# Side-chain swaps in a minibinder against a cyclic nucleotide-binding domain protein

The binder covers a long, mostly helical surface of the target, where leucines, isoleucines and aromatic rings lie among polar and charged side chains. The target is a cyclic nucleotide-binding domain-containing protein from Spirochaetaceae, possibly just one domain of it, and the binder is a helical miniprotein of 90 residues.

Target sequence: MNCLPIDNNAIFQELRKVDMFQYFTDQELSSFIEMCEQREYETGERILHQGNLEKELYILIEGAVTIRKRTSDGSDIAVSTLEKGDVFGEASIFLDVPRTAGAVAIQPARLLFTTRERLFSYCNDKPYGGLKIFSHIIFSLLNKLASASNDLVYNRESMVTDQDMERLKEMFPSLDQVIGSEESLI

Starting binder: MSKVAEKPKELPEFVKEFTAFLFKSEKVKKVFKRKDQKEITKGLQELIVKVLMLEHFVRSGDPEGVEEAFKEIKEFMIKLSESIKERLKR

The two are predicted to dock like this:
């Protein structure tokens, strides 16, 4: 792993292209970058170790990462693959538990990371930025859950069913339900 | 009558639409004062915990836990929707 000094202007332009940050104001994004560090990993390098106590949040900005869990016989299996803009490490931050899974780079990967303390301080100082970050973390979690439901190889009884997917859809109201019919102009 | 479901890979589209609504609507920006932003962000933190528990129950094969987690998430989203509608009336 290599820790790199952040070139704020280059990172700013790059992050603007990531879905998570497209709605950030310039000030929200600049402040977010200031609380982050950048790390690079080579293919096969382990980013997170299951069971470790560190509370850091990672955002994948380039490359690809697999989330891995140990089986009862001590081997690792891949349980999901992450793409650009995906968040990981969130379980340790929000549940205050050791790392529930490991993470391995499967391509050369570049990541932003921040600590639990810095993240919550940012959210307190920039609540609208915090709202955007937490909404995206929810998006990333639901995306990982949907990917698990499509994995026919693992265990069909533990997969998210089609009915579970319809329940998830009901949890996120449509635009008409939130705004009301008067503003949709029919 | 088969309600042939939408493709599972389109589930995240609801989240993108919800996020775009929250952050691009000028009406929502006008009603989201600093106090409201903090309250909603705190609520989203609680939602993250509920979704993490859902993932845990799904992966551990606990259907009672899955059902409770869905119920809690649904109740939160209904409250959030009502809160946004109420603030938009102003």
């Amino acid at each position: 792993m290599n820790c790199l000094p952040i070139d704020n202007n280059a990172i700013f332009q790059e992050l603007r292209k990531v879905d998570m940050f497209q709605y950030f104001t310039d000030q929200e994004l600049s402040s977010f970058i200031e609380m982050c560090e950048q790390r690079e990993y080579e293919t096969g390098e382990r980013i997170l170790h299951q069971g470790n106590l560190e509370k850091e949040l990672y955002i994948l900005i380039e490359g690809a990462v697999t989330i891995r869990k140990r089986t009862s016989d001590g081997s690792d299996i891949a349980v999901s693959t992450l793409e650009k803009g995906d968040v990981f490490g969130e379980a340790s931050i929000f549940l205050d538990v050791p790392r529930t899974a490991g993470a391995v780079a499967i391509q050369p990967a570049r990541l932003l990371f921040t600590t639990r303390e810095r993240l919550f301080s940012y959210c307190n100082d920039k609540p609208y930025g915090g709202l955007k970050i937490f909404s995206h973390i929810i998006f990333s979690l639901l995306n990982k859950l949907a990917s698990a439901s499509n994995d026919l190889v693992y265990n069909r009884e533990s997969m998210v069913t089609d009915q579970d997917m319809e329940r998830l859809k009901e949890m996120f109201p449509s635009l008409d339900q939130v705004i009301g019919s008067e503003e949709s102009l029919i | 009558m088969s309600k042939v479901a939408e493709k599972p890979k389109e589930l995240p589209e609801f989240v993108k639409e919800f996020t775009a609504f929250l952050f691009k609507s000028e009406k929502v920006k006008k009603v989201f004062k600093r106090k409201d932003q903090k309250e909603i962000t705190k609520g989203l933190q609680e939602l993250i915990v509920k979704v993490l528990m859902l993932e845990h129950f799904v992966r551990s094969g606990d259907p009672e836990g899955v059902e409770e987690a869905f119920k809690e998430i649904k109740e939160f989203m209904i409250k959030l929707s009502e809160s946004i509608k109420e603030r938009l009336k102003r």

All structures and effects on binding described here come from computer prediction, not from experiment. Each candidate is built on and compared with the working design, the best so far, which at first is the starting binder.

## Candidate 1: V51Y

Binder V51, in helix 3, rests against target L141 and L142. What happens when it becomes tyrosine?

Result: The candidate is predicted to bind much more weakly and is dropped. No reliable bound arrangement emerges. A large phenol ring probably cannot fit where a compact valine meets the leucines.

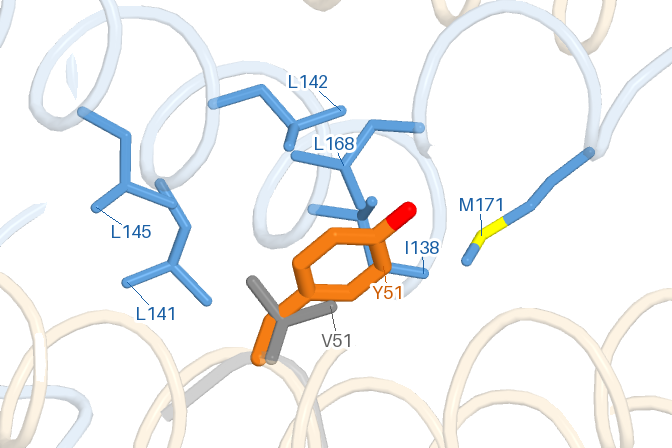
V51Y near target L141, L142 and L145, with the old side chain gray, the new one orange and target residues blue. Each close-up shows one of several predicted models, with close polar atoms joined by dashes; the discussion ignores those that don't recur across predictions.

## Candidate 2: A20W and I48Y

Binder A20, in helix 1, grazes target Y23, while I48, in helix 3, nestles among target F94, F134, I137 and I138. How do aromatic rings fare at these positions?

Result: The pair underperforms badly in silico and is discarded. The binder's placement becomes uncertain. Crowding around position 48 is plausible, but the tryptophan could also be responsible.

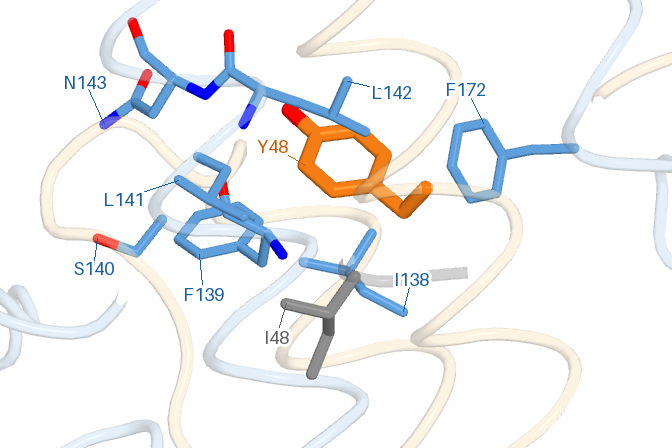
I48Y with target residues including I138, F139, L141 and L142.

## Candidate 3: F23E

The ring of binder F23, in helix 1, touches target Y23, Y128, L131, K132 and S135. With that lysine nearby, can glutamate take its place?

Result: The modelled interface deteriorates sharply, so F23 stays. There is no dependable complex to inspect, but any attraction to target K132 seems too little to repay lost ring packing and a partly buried charge.

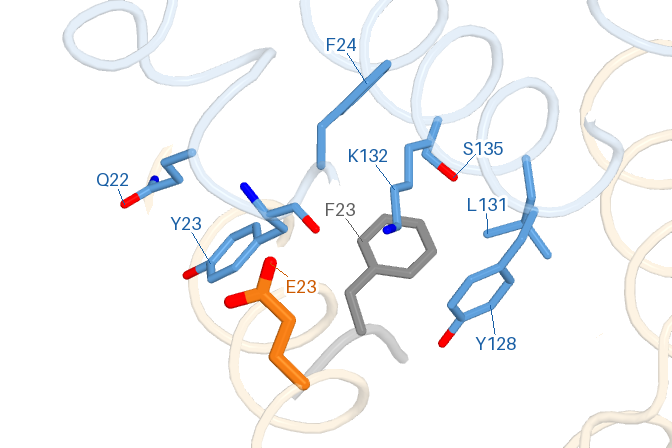
F23E among target Y23, Y128, L131, K132 and S135.

## Candidate 4: I84W

Binder I84, in helix 4, makes no consistent contact with the target. What does tryptophan do here?

Result: Predicted binding is far weaker, and the swap is rejected. The binder has no well-defined placement. Direct contacts do not explain this; the bulky indole may disturb packing among the binder's own helices.

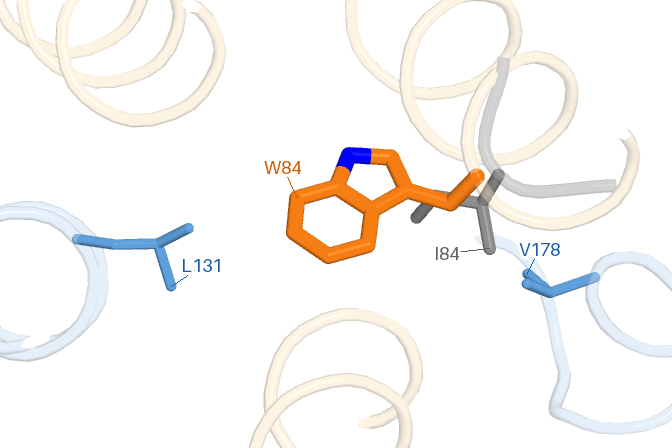
I84W with target L131 and V178.

## Candidate 5: V66H

Binder V66, in helix 4, only brushes target D164. Does histidine, which can hydrogen-bond to an aspartate, suit this spot?

Result: This candidate falls far behind in silico, and valine remains. The complex cannot be modelled reliably. So slight an original contact explains little, and valine may matter more to the binder's fold.

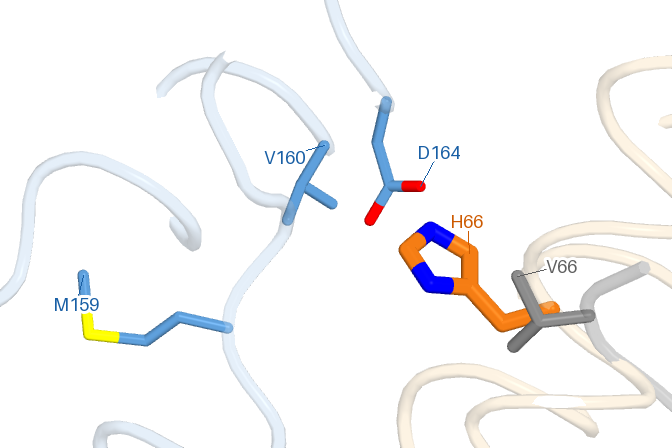
V66H with target M159, V160 and D164.

## Candidate 6: L11M and F14E

In helix 1, binder L11 lies against target M165, L168 and K169, and binder F14 against target K169 and F172. What follows from swapping in methionine and glutamate?

Result: Much weaker binding is predicted, and neither swap is kept. The bound geometry is unresolved. Trading a ring for a charge beside target F172 is the harsher chemical change, though its effect cannot be separated from the methionine's.

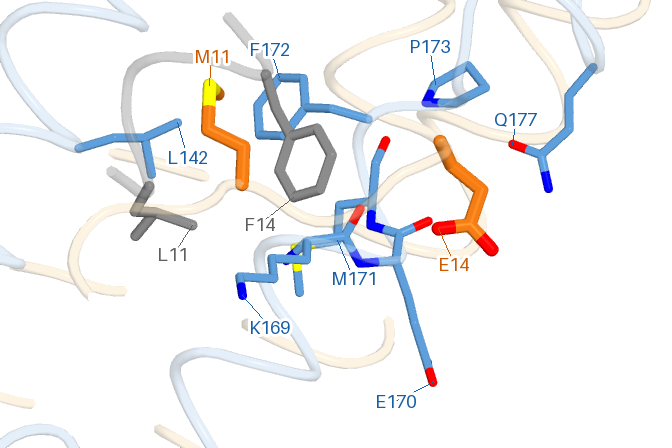
L11M and F14E with target residues including L142, K169 and F172.

## Candidate 7: L52N

Binder L52, in helix 3, covers target A91, L95 and L141. How does asparagine, similar in size but polar, compare?

Result: It underperforms by a wide margin in silico, so the starting binder is still the working design. No trustworthy placement appears. The amide would probably have to shed water against nonpolar side chains that offer no hydrogen bonds in return.

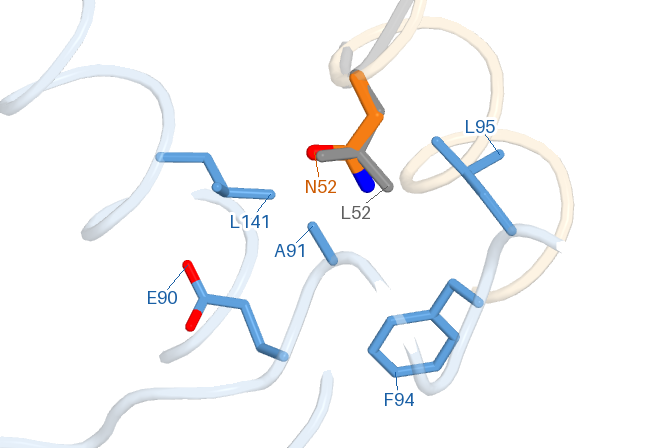
L52N beside target E90, A91, F94, L95 and L141.

## Candidate 8: P8I

Binder P8 sits early in helix 1, without lasting contact with the target. What changes when it becomes isoleucine?

Result: The candidate is predicted to bind far more tightly and becomes the working design. The binder shifts, and I8 settles against target L145. Binder K9 now touches target A146 and hydrogen-bonds to N150, while binder P12 reaches target L142. In exchange, binder Q45 leaves target F120, and binder F70 leaves target D164 and L168.

Isoleucine supplies a hydrophobic side chain and the backbone NH that proline lacks. It may therefore both steady the helix and seat it along the target, which would explain why its neighbours gain contacts too.

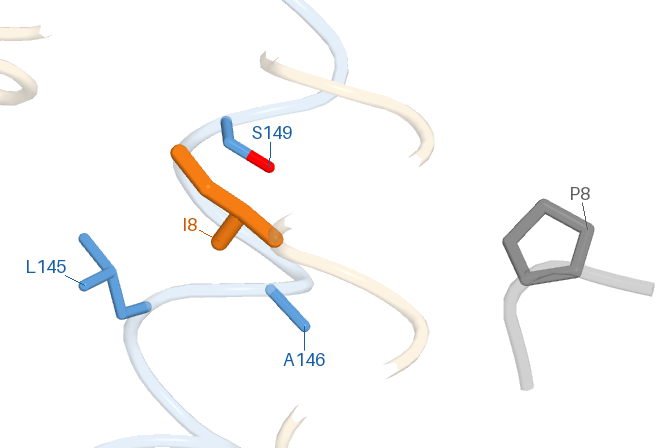
P8I with target L145, A146 and S149.

## Candidate 9: L44F and M53A

In helix 3, binder L44 meets target L131, F134 and I138, whereas binder M53 has no regular partner on the target. What comes of enlarging the first to phenylalanine and trimming the second to alanine?

Result: The modelled interface improves, and both swaps join P8I in the working design. F44 keeps the leucine's contacts and adds target S135, and binder F21 gains target L175. A53 stays off the interface. The ring plausibly fills this hydrophobic patch more fully, but neither swap is tested alone, so the credit belongs to the pair.

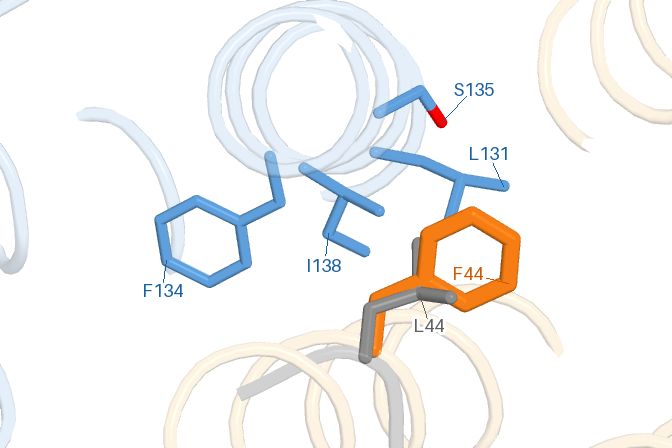
L44F against target L131, F134, S135 and I138.

## Candidate 10: L52Y and H56Y

Binder L52 contacts target A91, L95 and L141, while H56, a turn further along helix 3, has no stable target contact. How does tyrosine at both positions perform?

Result: The pair is predicted to bind more weakly and is set aside. Y52 retains the leucine's neighbours and hydrogen-bonds to target E90, while Y56 finds no steady partner. However, the binder moves, separating its K7 from target D162 and M165, and its F21 from target L175. These distant losses may outweigh the new bond.

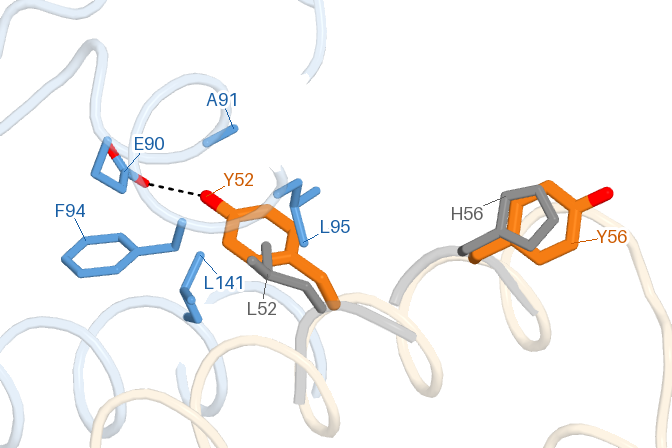
L52Y and H56Y with target E90, A91, L95 and L141.

## Candidate 11: S2E and I78N

Binder S2, in the opening loop, has no persistent target contact, and I78, in helix 4, leans on target M171. What is the effect of glutamate and asparagine here?

Result: Predicted binding is essentially unchanged, and the working design stays as it is. Neither new side chain engages the target. Binder K7 loses its salt bridge to target D162, and binder K9 and E10 part from target A146 and M165, respectively. These contacts seem dispensable here, unless the swaps offset each other.

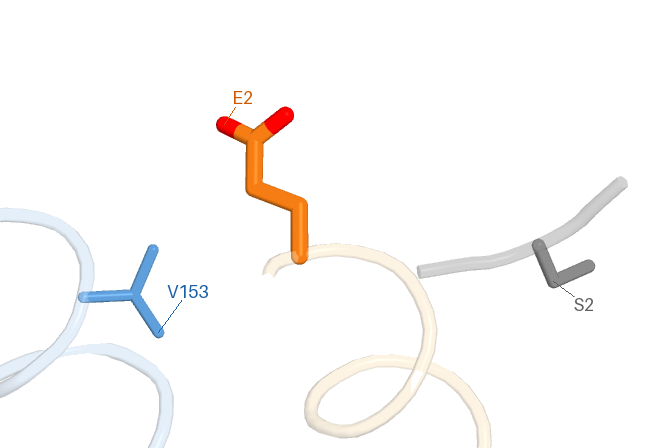
S2E with target V153.

## Candidate 12: F23Q and I78R

Binder F23 still sits among target Y23, Y128, L131, K132 and S135, and binder I78 against target M171. How do the long polar side chains of glutamine and arginine compare?

Result: The candidate underperforms in silico and is not carried forward. Q23 retains only target K132, and R78 has no steady contact. As the binder shifts, its K7 loses target V160 and T161. There are gains, including a salt bridge from binder R34 to target D125, but they apparently fall short. Losing the ring is a likely cause, in line with F23E, although R78 may contribute.

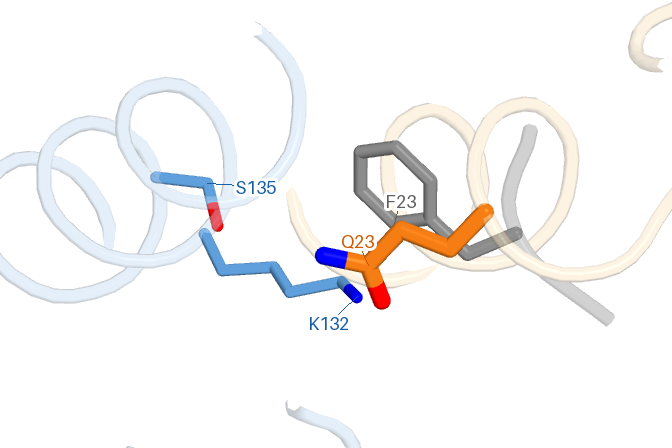
F23Q near target K132 and S135.

## Candidate 13: V4L and L54R

Binder V4, in helix 1, touches target Y154 and S158, and binder L54, in helix 3, touches target L145. What happens with leucine at the first and arginine at the second?

Result: A large deterioration of the modelled interface rules the pair out. No convincing complex is predicted. Arginine would bring a charge to target L145, where binder I8 also rests, but crowding by the new leucine is possible too.

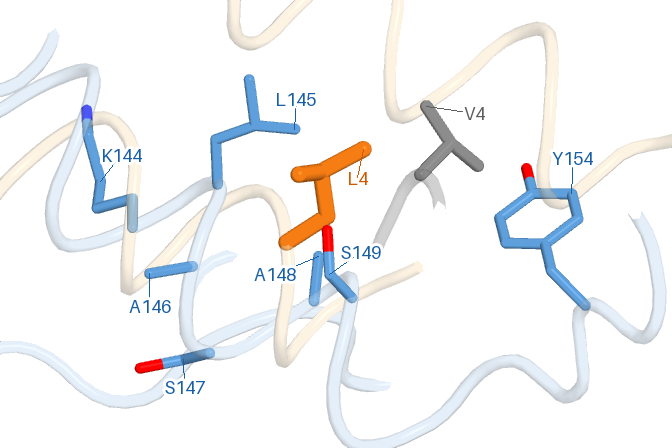
V4L with target residues including L145, S149 and Y154.

## Candidate 14: I48K and P63T

Binder I48 occupies the patch formed by target F94, F134, I137 and I138, while P63, in helix 4, skims target R156. Can lysine and threonine stand in for them?

Result: Binding is predicted to be far weaker, and both swaps are dropped. Where the binder sits is unclear. Burying a charge in that oily patch is probably costly, though a role for P63T cannot be excluded.

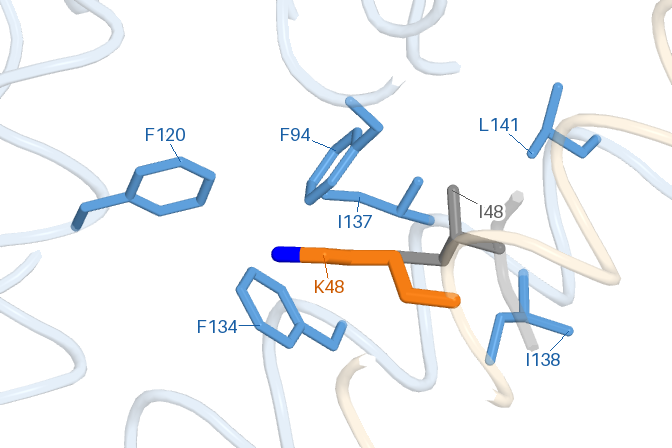
I48K among target F94, F120, F134, I137, I138 and L141.

## Candidate 15: L52Y

Binder L52, against target A91, L95 and L141, again becomes tyrosine, now with binder H56 untouched. What does this swap do alone?

Result: It underperforms the working design in silico, so leucine stays. Y52 again keeps the packing and hydrogen-bonds to target E90. The binder shifts, its F21 losing target L175 and its E67 losing a hydrogen bond to target S158, although an unfavourable approach between binder E55 and target E90 is relieved.

L52Y is thus enough to lower predicted binding without H56Y. Taken with L52N, this suggests that the site needs both nonpolar character and roughly leucine's size.

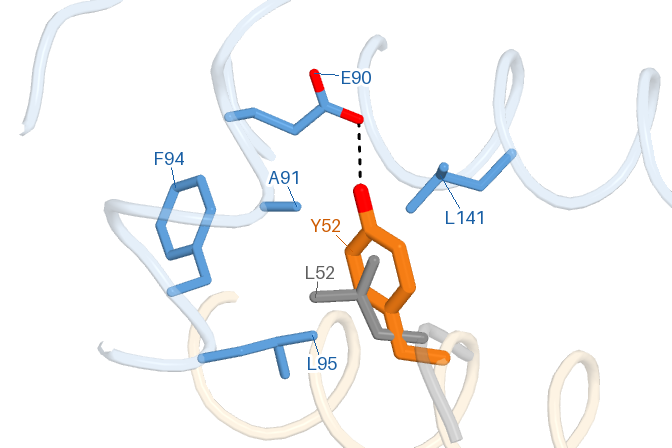
L52Y beside target E90, A91, F94, L95 and L141.

## Candidate 16: F21H and F23M

In helix 1, binder F21 touches target L175, and binder F23 spans target Y23, Y128, L131, K132 and S135. How do histidine and methionine serve in their places?

Result: The modelled interface deteriorates greatly, and both phenylalanines remain. H21 has no steady hold on the target, and M23 keeps only target K132. The binder repositions, gaining contacts such as its F14 with target L175 but losing hydrogen bonds from its K7 and K9 to the target's V160 backbone and N150. Hydrophobicity alone seems unable to replace the broad ring at position 23, though either swap could drive the decline.

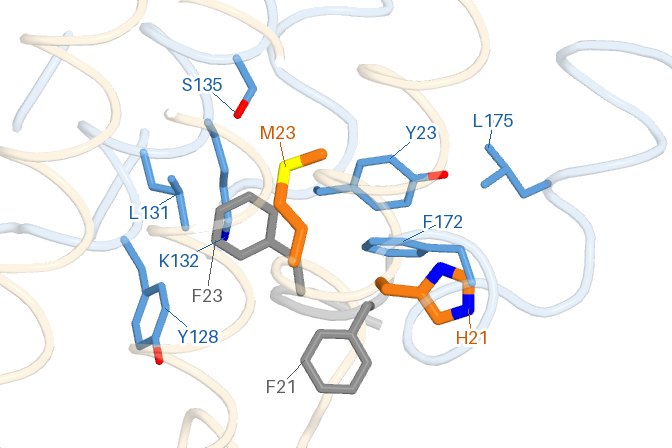
F21H and F23M with target Y23, Y128, L131, K132, S135, F172 and L175.

## The final design

The best design is candidate 9, which carries P8I, L44F and M53A. It far outperforms the starting binder in silico, and its interface is predicted with confidence.

Final binder: MSKVAEKIKELPEFVKEFTAFLFKSEKVKKVFKRKDQKEITKGFQELIVKVLALEHFVRSGDPEGVEEAFKEIKEFMIKLSESIKERLKR

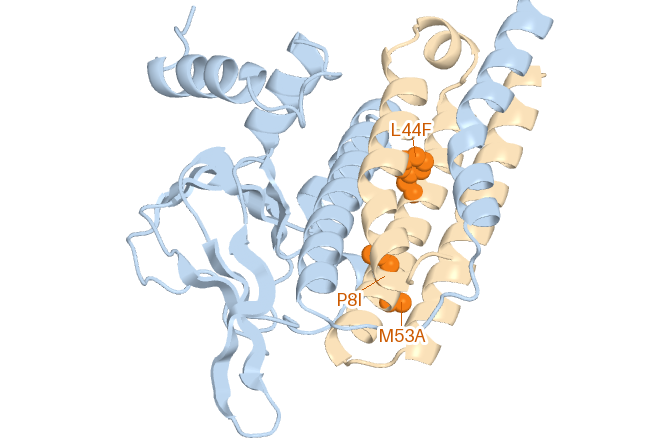
The whole final complex, with the target pale blue, the binder pale orange and the side chains of I8, F44 and A53 as orange spheres.

## What this target wants from a binder

The predictions favor closely fitted hydrophobic side chains on binder helices 1 and 3. In helix 1, the clearest gain is isoleucine in place of proline at position 8, against target L145. Phenylalanine is preferred at 23, beside target Y23, Y128 and L131. Paired swaps also suggest keeping the rings at binder positions 14 and 21.

In helix 3, they favor a compact valine at 51, against target L141 and L142, and leucine at 52, against target A91 and L95. Evidence from pairs supports isoleucine at 48, leucine at 54, and phenylalanine at 44 together with alanine at 53.

They disfavor charged or polar side chains on these nonpolar patches, and tyrosine at 51, 52 and probably 48, even where it adds a hydrogen bond. Positions with little target contact also need care, since V66H and I84W each weaken predicted binding greatly.